# Side-chain replacements in a minibinder against an Actinomycetes acetyltransferase

The target is an acetyltransferase from Actinomycetes, or possibly one domain of it.

Target sequence: MAGATPVNTEPAKADPEDVARKVAAAPGLKLPPPPSYDLQPDGRVANYRMQDMGLQRKLRNRIGQVLYNLIVTHIPFHFIRQGFLRLFGATIGGNSCIMLGTTILDIEFLTVGDNTSIGSRCLLDARAGLYIGNDVTIASDVQIIGGGHDVNHPDFLPVPIPTVVSDYAWIASRAMVLPSLIGRGGVVAAQAVVTKDIGTCEIVGGVPAKVIGKRDPEALKYTGGYRPLFC

Starting binder sequence: SFDEELRELEKKYMDRVREKWRELSGKDPELALEVVMEILEEALEKILEIAKETDSQFEQQKALRLFSEMYNLYAKAFKRYERYRAAKS

The two are predicted to dock like this:
């Protein structure tokens, strides 16, 4: 049909200024290697692989992820869970806890700072890089989703966009966070869906989340961290 | 190739960083950190420009990974520099 939007056959690209801003806000953010794939003679994608890395590293990463998500996340001692995650490449700071039942996609590219508490049954998707800073509180059942897809691409290719949760952020129960920068002290209300960056000390809520208030920046002097046994 | 260009760019700037650190750190470590930070800022600007201008997602992601690695070095230098400045007051 005349006037139809042309099919874009090139992989979608992240905004490089967005990625640079996230790297600058979170120097411990780890960016995965780019994806790889084979092309057929007609230019369509075949044999897509999410990350361009050696086979042994891919196997280690896959095995660690499967073992953590099916078994280790249910062990009721945080030092065992987090020791396993560190063994498989995650960076996790002191006095931090990732609680029972939280699952992680691509453990190697997860960074969690000091004094940070991440509740039960969350999804931490680090396949495009996920940085969670210091003194962050993430409640139960939160989903942090990595990357997305170009819905207009004929092969539905992913767009690897990292996520940064800055220091002192609070993400309430059942929120969903799409790739974004949550600024220092940002607050995400329960059940909100974050689709855009959140400024320093902004409180957002709703679907899609919008600014509904501001936090007092002078309140950001506490030390976080909550490391219960049996959770 | 693009991979070779990025590797040569990284080597060029890292060689300059190492040379200036070796030259200055024993005599004036605060100045050494300032000079290292300036070199890294130049590198970061150049790498980001490459990431903006490439038409390839793969080339962009490789440039952004290098940007991230060099920014981490910059951040470490900055943190040490700030401790020097604080200690002098």
């Amino acid at each position: 049909m005349a006037g139809a939007t042309p099919v874009n056959t090139e992989p979608a690209k992240a905004d490089p200024e967005d990625v640079a801003r996230k790297v600058a806000a979170a120097p411990g953010l780890k960016l995965p290697p780019p994806p790889s794939y084979d092309l057929q003679p007609d230019g369509r994608v075949a044999n897509y692989r999410m990350q361009d890395m050696g086979l042994q590293r891919k196997l280690r990463n896959r095995i660690g992820q499967v073992l953590y998500n099916l078994i280790v996340t249910h062990i009721p001692f945080h030092f065992i869970r987090q020791g396993f995650l560190r063994l498989f490449g995650a960076t996790i700071g002191g006095n931090s806890c990732i609680m029972l039942g939280t699952t992680i996609l691509d453990i190697e590219f997860l960074t969690v700072g000091d004094n940070t508490s991440i509740g039960s049954r969350c999804l931490l998707d680090a396949r495009a890089g996920l940085y969670i800073g210091n003194d962050v509180t993430i409640a139960s059942d939160v989903q942090i989703i990595g990357g997305g897809h170009d819905v207009n691409h004929p092969d539905f290719l992913p767009v690897p966009i990292p996520t940064v949760v800055s220091d002192y952020a609070w993400i309430a129960s059942r929120a969903m966070v799409l790739p974004s920068l949550i600024g220092r002290g940002g607050v995400v209300a329960a059940q909100a869906v974050v689709t855009k960056d959140i400024g320093t000390c902004e409180i957002v809520g709703g679907v899609p989340a919008k600014v509904i208030g501001k936090r007092d920046p002078e309140a950001l002097k506490y030390t976080g961290g909550y490391r219960p046994l049996f959770c | 190739s693009f991979d070779e260009e990025l590797r040569e760019l990284e080597k060029k700037y890292m060689d300059r960083v190492r040379e200036k650190w070796r030259e200055l750190s024993g005599k004036d470590p605060e100045l050494a950190l300032e000079v290292v930070m300036e070199i890294l800022e130049e590198a970061l600007e150049k790498i980001l420009e490459i990431a903006k201008e490439t038409d390839s997602q793969f080339e962009q992601q490789k440039a952004l990974r290098l940007f991230s690695e060099m920014y981490n070095l910059y951040a470490k230098a900055f943190k040490r520099y700030e401790r020097y400045r604080a200690a002098k007051s």

All structures and outcomes described here are computed predictions, plausible but not confirmed by measurement.

(1) The first candidate has tyrosine in place of binder Leu64, which rests against target Pro16 and Val19. Predicted affinity decreases sharply from that of the starting design. The binder can no longer be placed reliably, perhaps because the ring is too large for this nonpolar site.

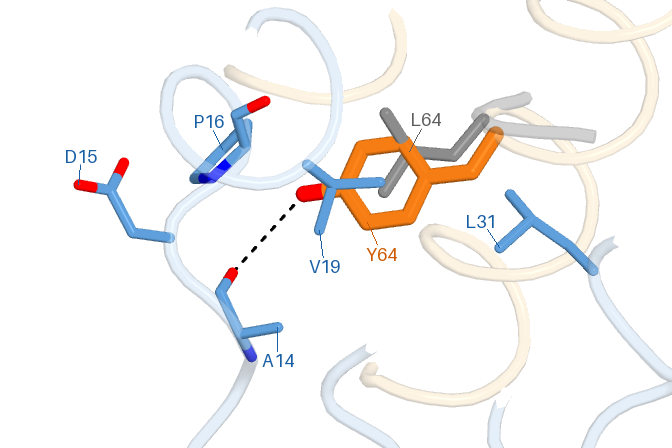
Tyrosine in place of Leu64 near target Pro16 and Val19, with the old side chain gray, the new one orange and target residues blue. These views use one predicted model apiece and draw its polar contacts as dashes; the discussion ignores those that don't recur across predictions.

(2) Phenylalanine takes the place of binder Ser68, which lies against target Val23 and Leu31. This candidate is expected to be a much weaker binder. Its position on the target is uncertain, and the space around the serine probably cannot hold an aromatic ring.

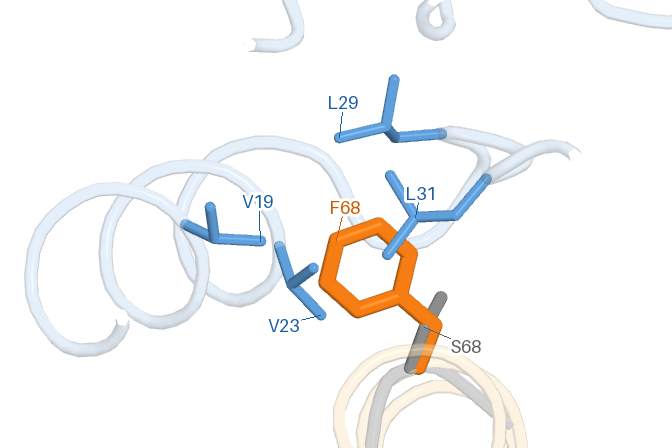
Phenylalanine in place of Ser68, overlaid on the earlier design's pose, with target Val19, Val23, Leu29 and Leu31.

(3) This candidate has isoleucine in place of Leu48, which contacts target Pro16 and Ala20, and aspartate in place of Ser56, a loop residue grazing target Lys13. It comes out far behind in the prediction. Ile48 keeps both partners, while Asp56 makes no lasting contact. These small differences do not explain the loss, and neither replacement can be singled out.

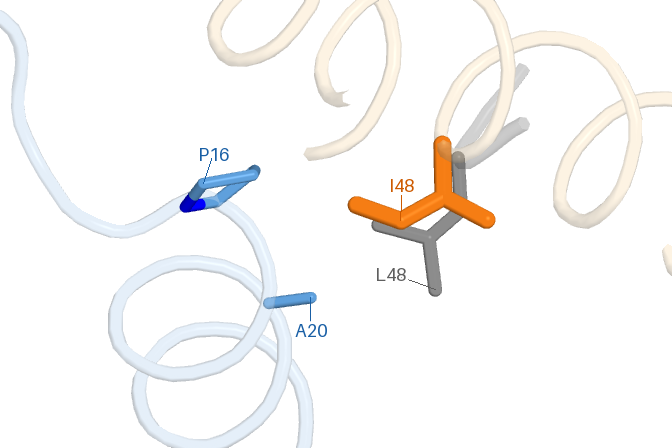
Isoleucine in place of Leu48, beside target Pro16 and Ala20.

(4) Methionine stands in place of binder Phe67, whose ring covers target Ala20 and Val23. The result is a large predicted loss. No dependable binding arrangement emerges, suggesting that a flexible chain substitutes poorly for the flat, rigid ring.

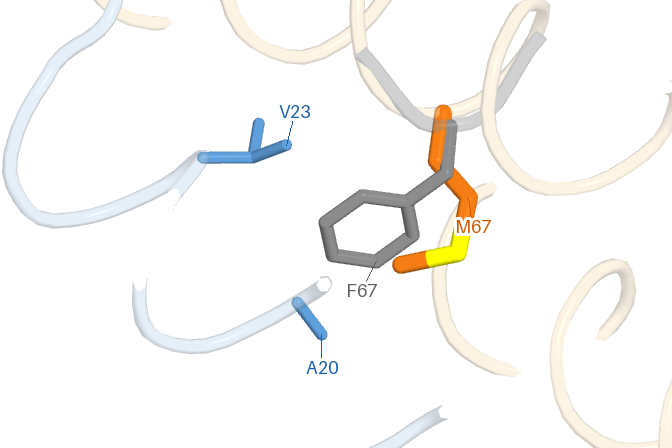
Methionine in place of Phe67, overlaid on the earlier design's pose, with target Ala20 and Val23.

(5) Three binder replacements come together: tyrosine in place of Phe58 (against target Pro35 and Tyr37), proline in place of Leu64 (against target Pro16 and Val19), and tryptophan in place of Arg65. The arginine lies along target Leu31 to Pro33 and hydrogen-bonds to the Leu31 backbone. The candidate is far inferior by the score. Tyr58 reaches a different patch and bonds to target Asp155, Pro64 keeps the leucine's partners, and Trp65 meets target Leu31, Pro33 and Pro34. Binder Lys52 and Thr54 lose contacts. Proline may distort the third helix, although its effect is not isolated.

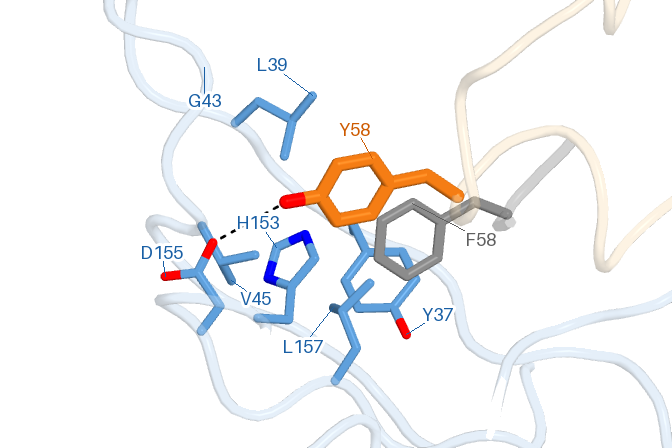
Tyrosine in place of Phe58, with the old binder overlaid on the new pose, near target Tyr37, His153, Asp155 and Leu157.

(6) Valine is tested in place of binder Phe67, the ring over target Ala20 and Val23. Predicted affinity decreases greatly. As with methionine, the complex cannot be modelled with confidence, so nonpolar character alone seems insufficient here.

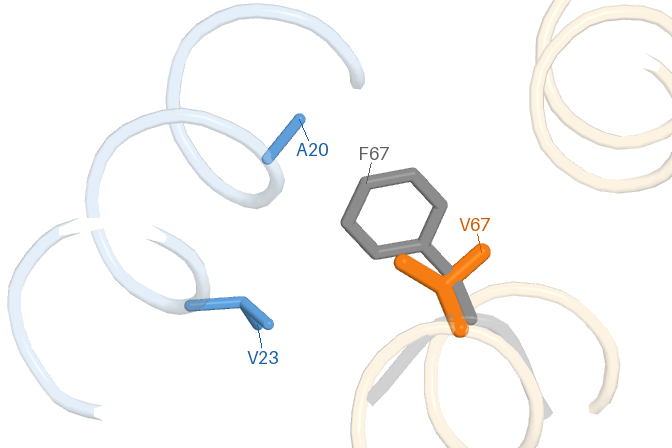
Valine in place of Phe67, with target Ala20 and Val23.

(7) The binder receives valine in place of Phe58, tyrosine in place of Arg65 and histidine in place of Asn72. On the target, the old residues touch Pro35 and Tyr37, Leu31 to Pro33, and Pro27, respectively. The candidate comes out ahead in the prediction and succeeds the starting design as the current lead. Tyr65 gives up the arginine's hydrogen bond but spans target Leu31 to Pro34. Val58 retains target Tyr37, His72 only brushes target Pro27, and binder Gln61 adds target Pro35. Aromatic rings pair well with prolines, which may explain the gain, but the three effects are not separated.

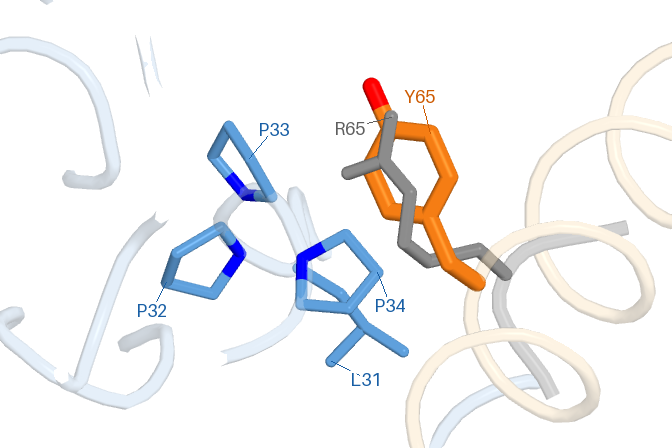
Tyrosine in place of Arg65, alongside target Leu31, Pro32, Pro33 and Pro34.

(8) Tyrosine goes in place of Ala51, a second-helix residue in marginal contact with target Pro16. A large predicted loss follows relative to the current lead. Tyr51 meets target Asp15 and Pro16, but the binder shifts: its Leu48 leaves target Ala20, and its Lys52 stops packing against target Pro16 and Glu17. The ring probably wedges the helix away.

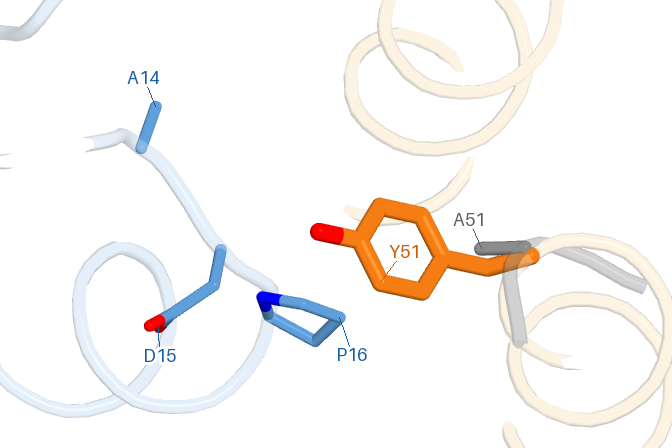
Tyrosine in place of Ala51, with the old binder overlaid on the new pose, near target Ala14, Asp15 and Pro16.

(9) This candidate carries arginine in place of Lys62 (against target Pro34), asparagine in place of Ser68 (target Val23 and Leu31) and phenylalanine in place of Tyr71 (target Val23 and Ala24). It is expected to be a weaker binder. Those contacts all persist, Phe71 adds target Pro27, and binder Asn68 and His72 gain hydrogen bonds to the target backbone. The contacts do not account for the loss, though the new bonds may fail to repay the cost of burying polar groups.

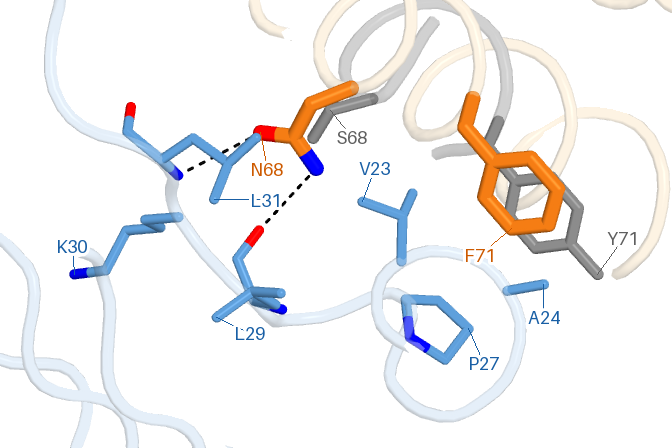
Asparagine in place of Ser68 and phenylalanine in place of Tyr71, with target Val23, Ala24, Pro27, Leu29 and Leu31.

(10) Arginine takes the place of binder Phe78, which has no persistent contact with the target. Predicted affinity increases, and this candidate becomes the current lead. Arg78 has no steady partner either, so the contacts offer no explanation; an effect on the binder's fold or charge is possible.

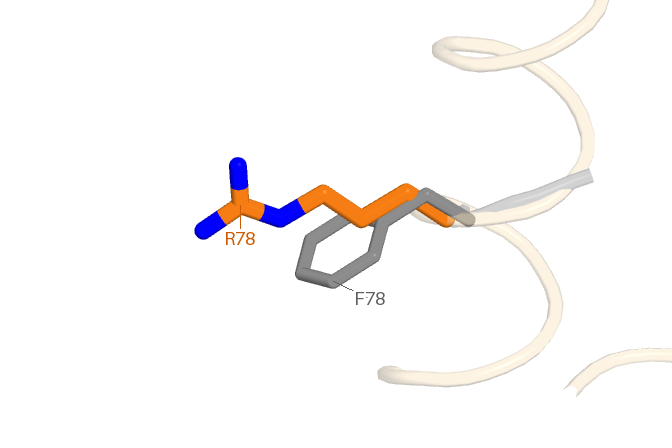
Arginine in place of Phe78, with no target residue near enough to be drawn.

(11) Tyrosine is placed at binder Gln60, which touches target Lys13 and Pro16 and hydrogen-bonds to the Ala14 backbone. By the score, the candidate is far inferior. Tyr60 bonds to the backbone of target Ala14 and Asp15, but binder Gln57 loses its bonds to target Ala12 and Tyr48, and binder Gln61 leaves target Pro34. The added bulk appears to unseat its neighbours.

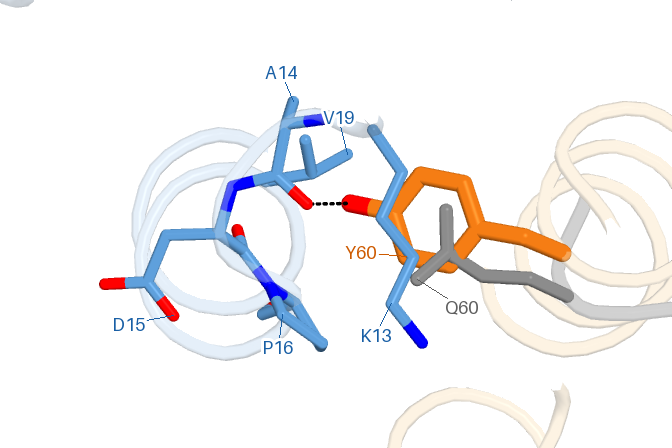
Tyrosine in place of Gln60, near target Lys13, Ala14, Asp15 and Pro16.

(12) The binder takes glutamine in place of Val58, which in the current lead touches target Pro35 and Tyr37, and asparagine in place of Gln60, which meets target Lys13, Ala14 and Pro16. The pair gives a predicted gain and is carried forward. Gln58 forms hydrogen bonds with target Tyr37, Asn60 preserves the bond to target Ala14, and the backbones of binder Ala51 and Lys52 now bond to target Lys13. The shorter amide and added bonds may together seat the binder more closely.

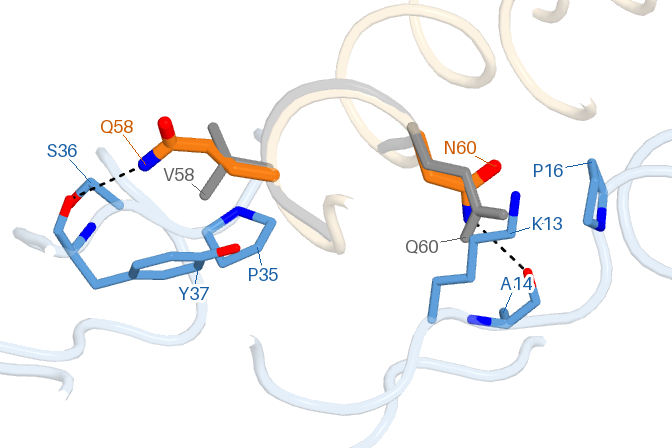
Glutamine in place of Val58 and asparagine in place of Gln60, with target Lys13, Ala14, Pro35 and Tyr37.

(13) This candidate has proline in place of Gln57, arginine in place of Asn60 and methionine in place of Phe67. Gln57 hydrogen-bonds with target Ala12, Tyr37, Tyr48 and Pro158, Asn60 engages target Lys13 and Ala14, and Phe67 covers target Ala20 and Val23. The prediction puts the candidate far behind. Pro57 holds no stable contact, Arg60 touches target Pro16, Met67 moves to target Val19 and Ala20, and the binder's backbone bonds to target Lys13 disappear. Removing the Gln57 network probably contributes, but methionine alone is already costly in candidate 4.

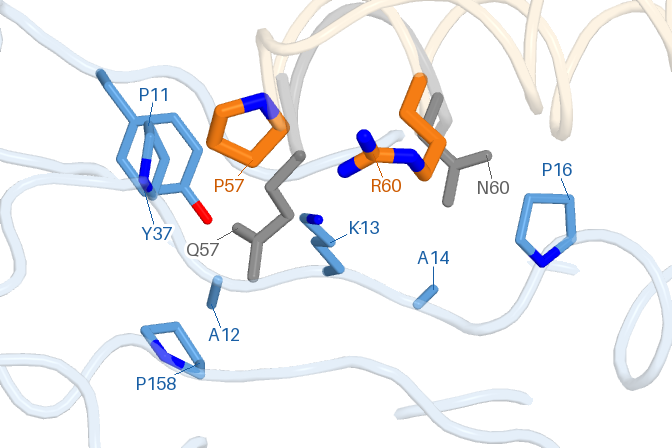
Proline in place of Gln57 and arginine in place of Asn60, with target Ala12, Lys13, Pro16, Tyr37 and Pro158.

(14) The binder replacements are glycine in place of Gln58 (bonded to target Tyr37), methionine in place of Leu64 (against target Pro16 and Val19) and glycine in place of Ala75 (against target Pro27). Predicted affinity decreases. Gly58 trades target Tyr37 for a backbone bond to target Glu10, Met64 adds target Ala20, and Gly75 disengages. Binder Gln57 also loses target Ala12 and Pro35. The glycines may loosen the helix, though methionine could share responsibility.

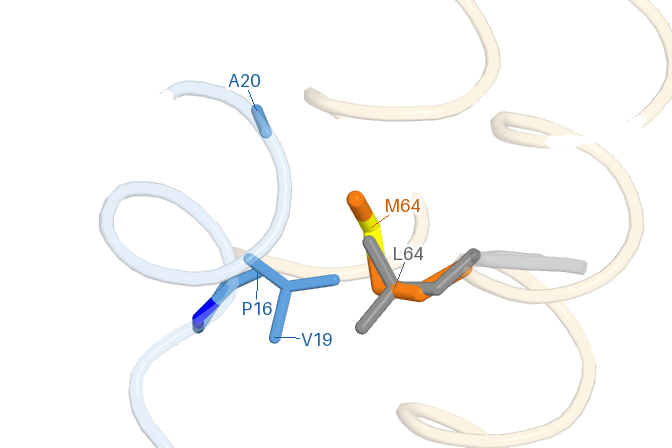
Methionine in place of Leu64, with target Pro16, Val19 and Ala20.

(15) Methionine stands in place of binder Asn60, which rests on target Lys13 and bonds to the Ala14 backbone. The candidate is expected to be a far weaker binder. Met60 touches target Lys13, Ala14 and Pro16 without that bond, and binder Gln57 loses its bonds to target Ala12 and Tyr48. Since tyrosine disrupts the same bonds, this position seems to need a compact polar group that leaves Gln57 undisturbed.

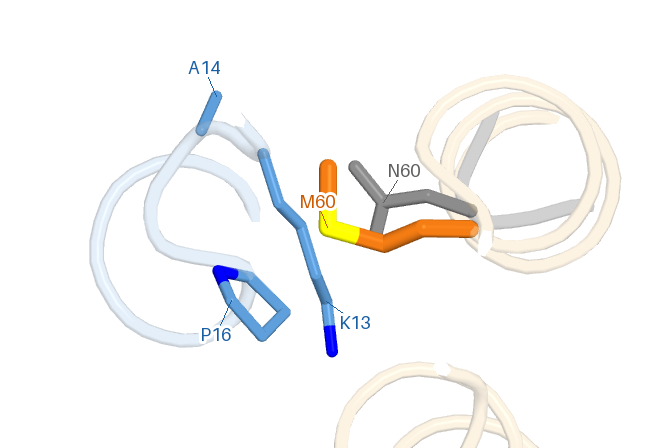
Methionine in place of Asn60, with target Lys13, Ala14 and Pro16.

The best design overall is candidate 12, which comes out far ahead of the start in the prediction and has a confidently modelled interface. It carries the replacements Gln58, Asn60, Tyr65, His72 and Arg78.

Final binder sequence: SFDEELRELEKKYMDRVREKWRELSGKDPELALEVVMEILEEALEKILEIAKETDSQQENQKALYLFSEMYHLYAKARKRYERYRAAKS

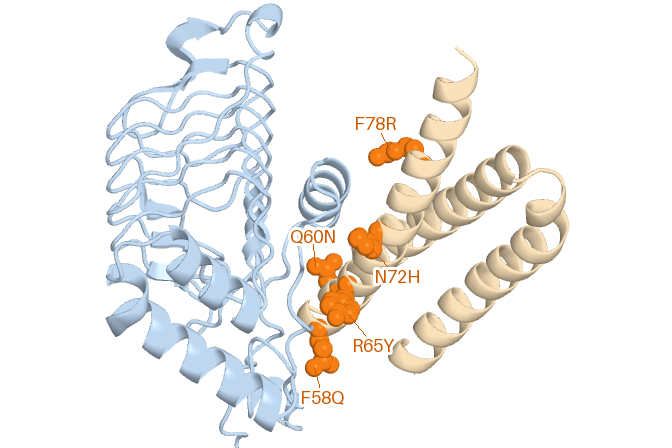
The whole final complex, with the target pale blue, the binder pale orange and side chains that differ from the start as orange spheres.

Against this target, the predictions favor a closely fitted nonpolar face over the target helix from Pro16 to Ala24. Binder Leu48, Leu64, Phe67 and Tyr71 supply it, with single replacements supporting leucine at 64 and an aromatic ring at 67. Small side chains are preferred at binder positions 51 and 68. Binder Tyr65 covers the target's proline-rich loop, although it is tested only in combination.

At the polar end of the interface, the predictions favor binder amides: Gln57 at the centre of a hydrogen-bond network, Gln58 against target Tyr37 and Asn60 at the backbone of target Ala14. Outside the interface, arginine is preferred to phenylalanine at binder position 78. The predictions argue against bulky rings at binder positions 51, 60, 64 and 68, methionine at 60 or 67, valine at 67 and, less directly, proline or glycine in the third helix. New contacts tend to bring no predicted benefit when they displace established ones.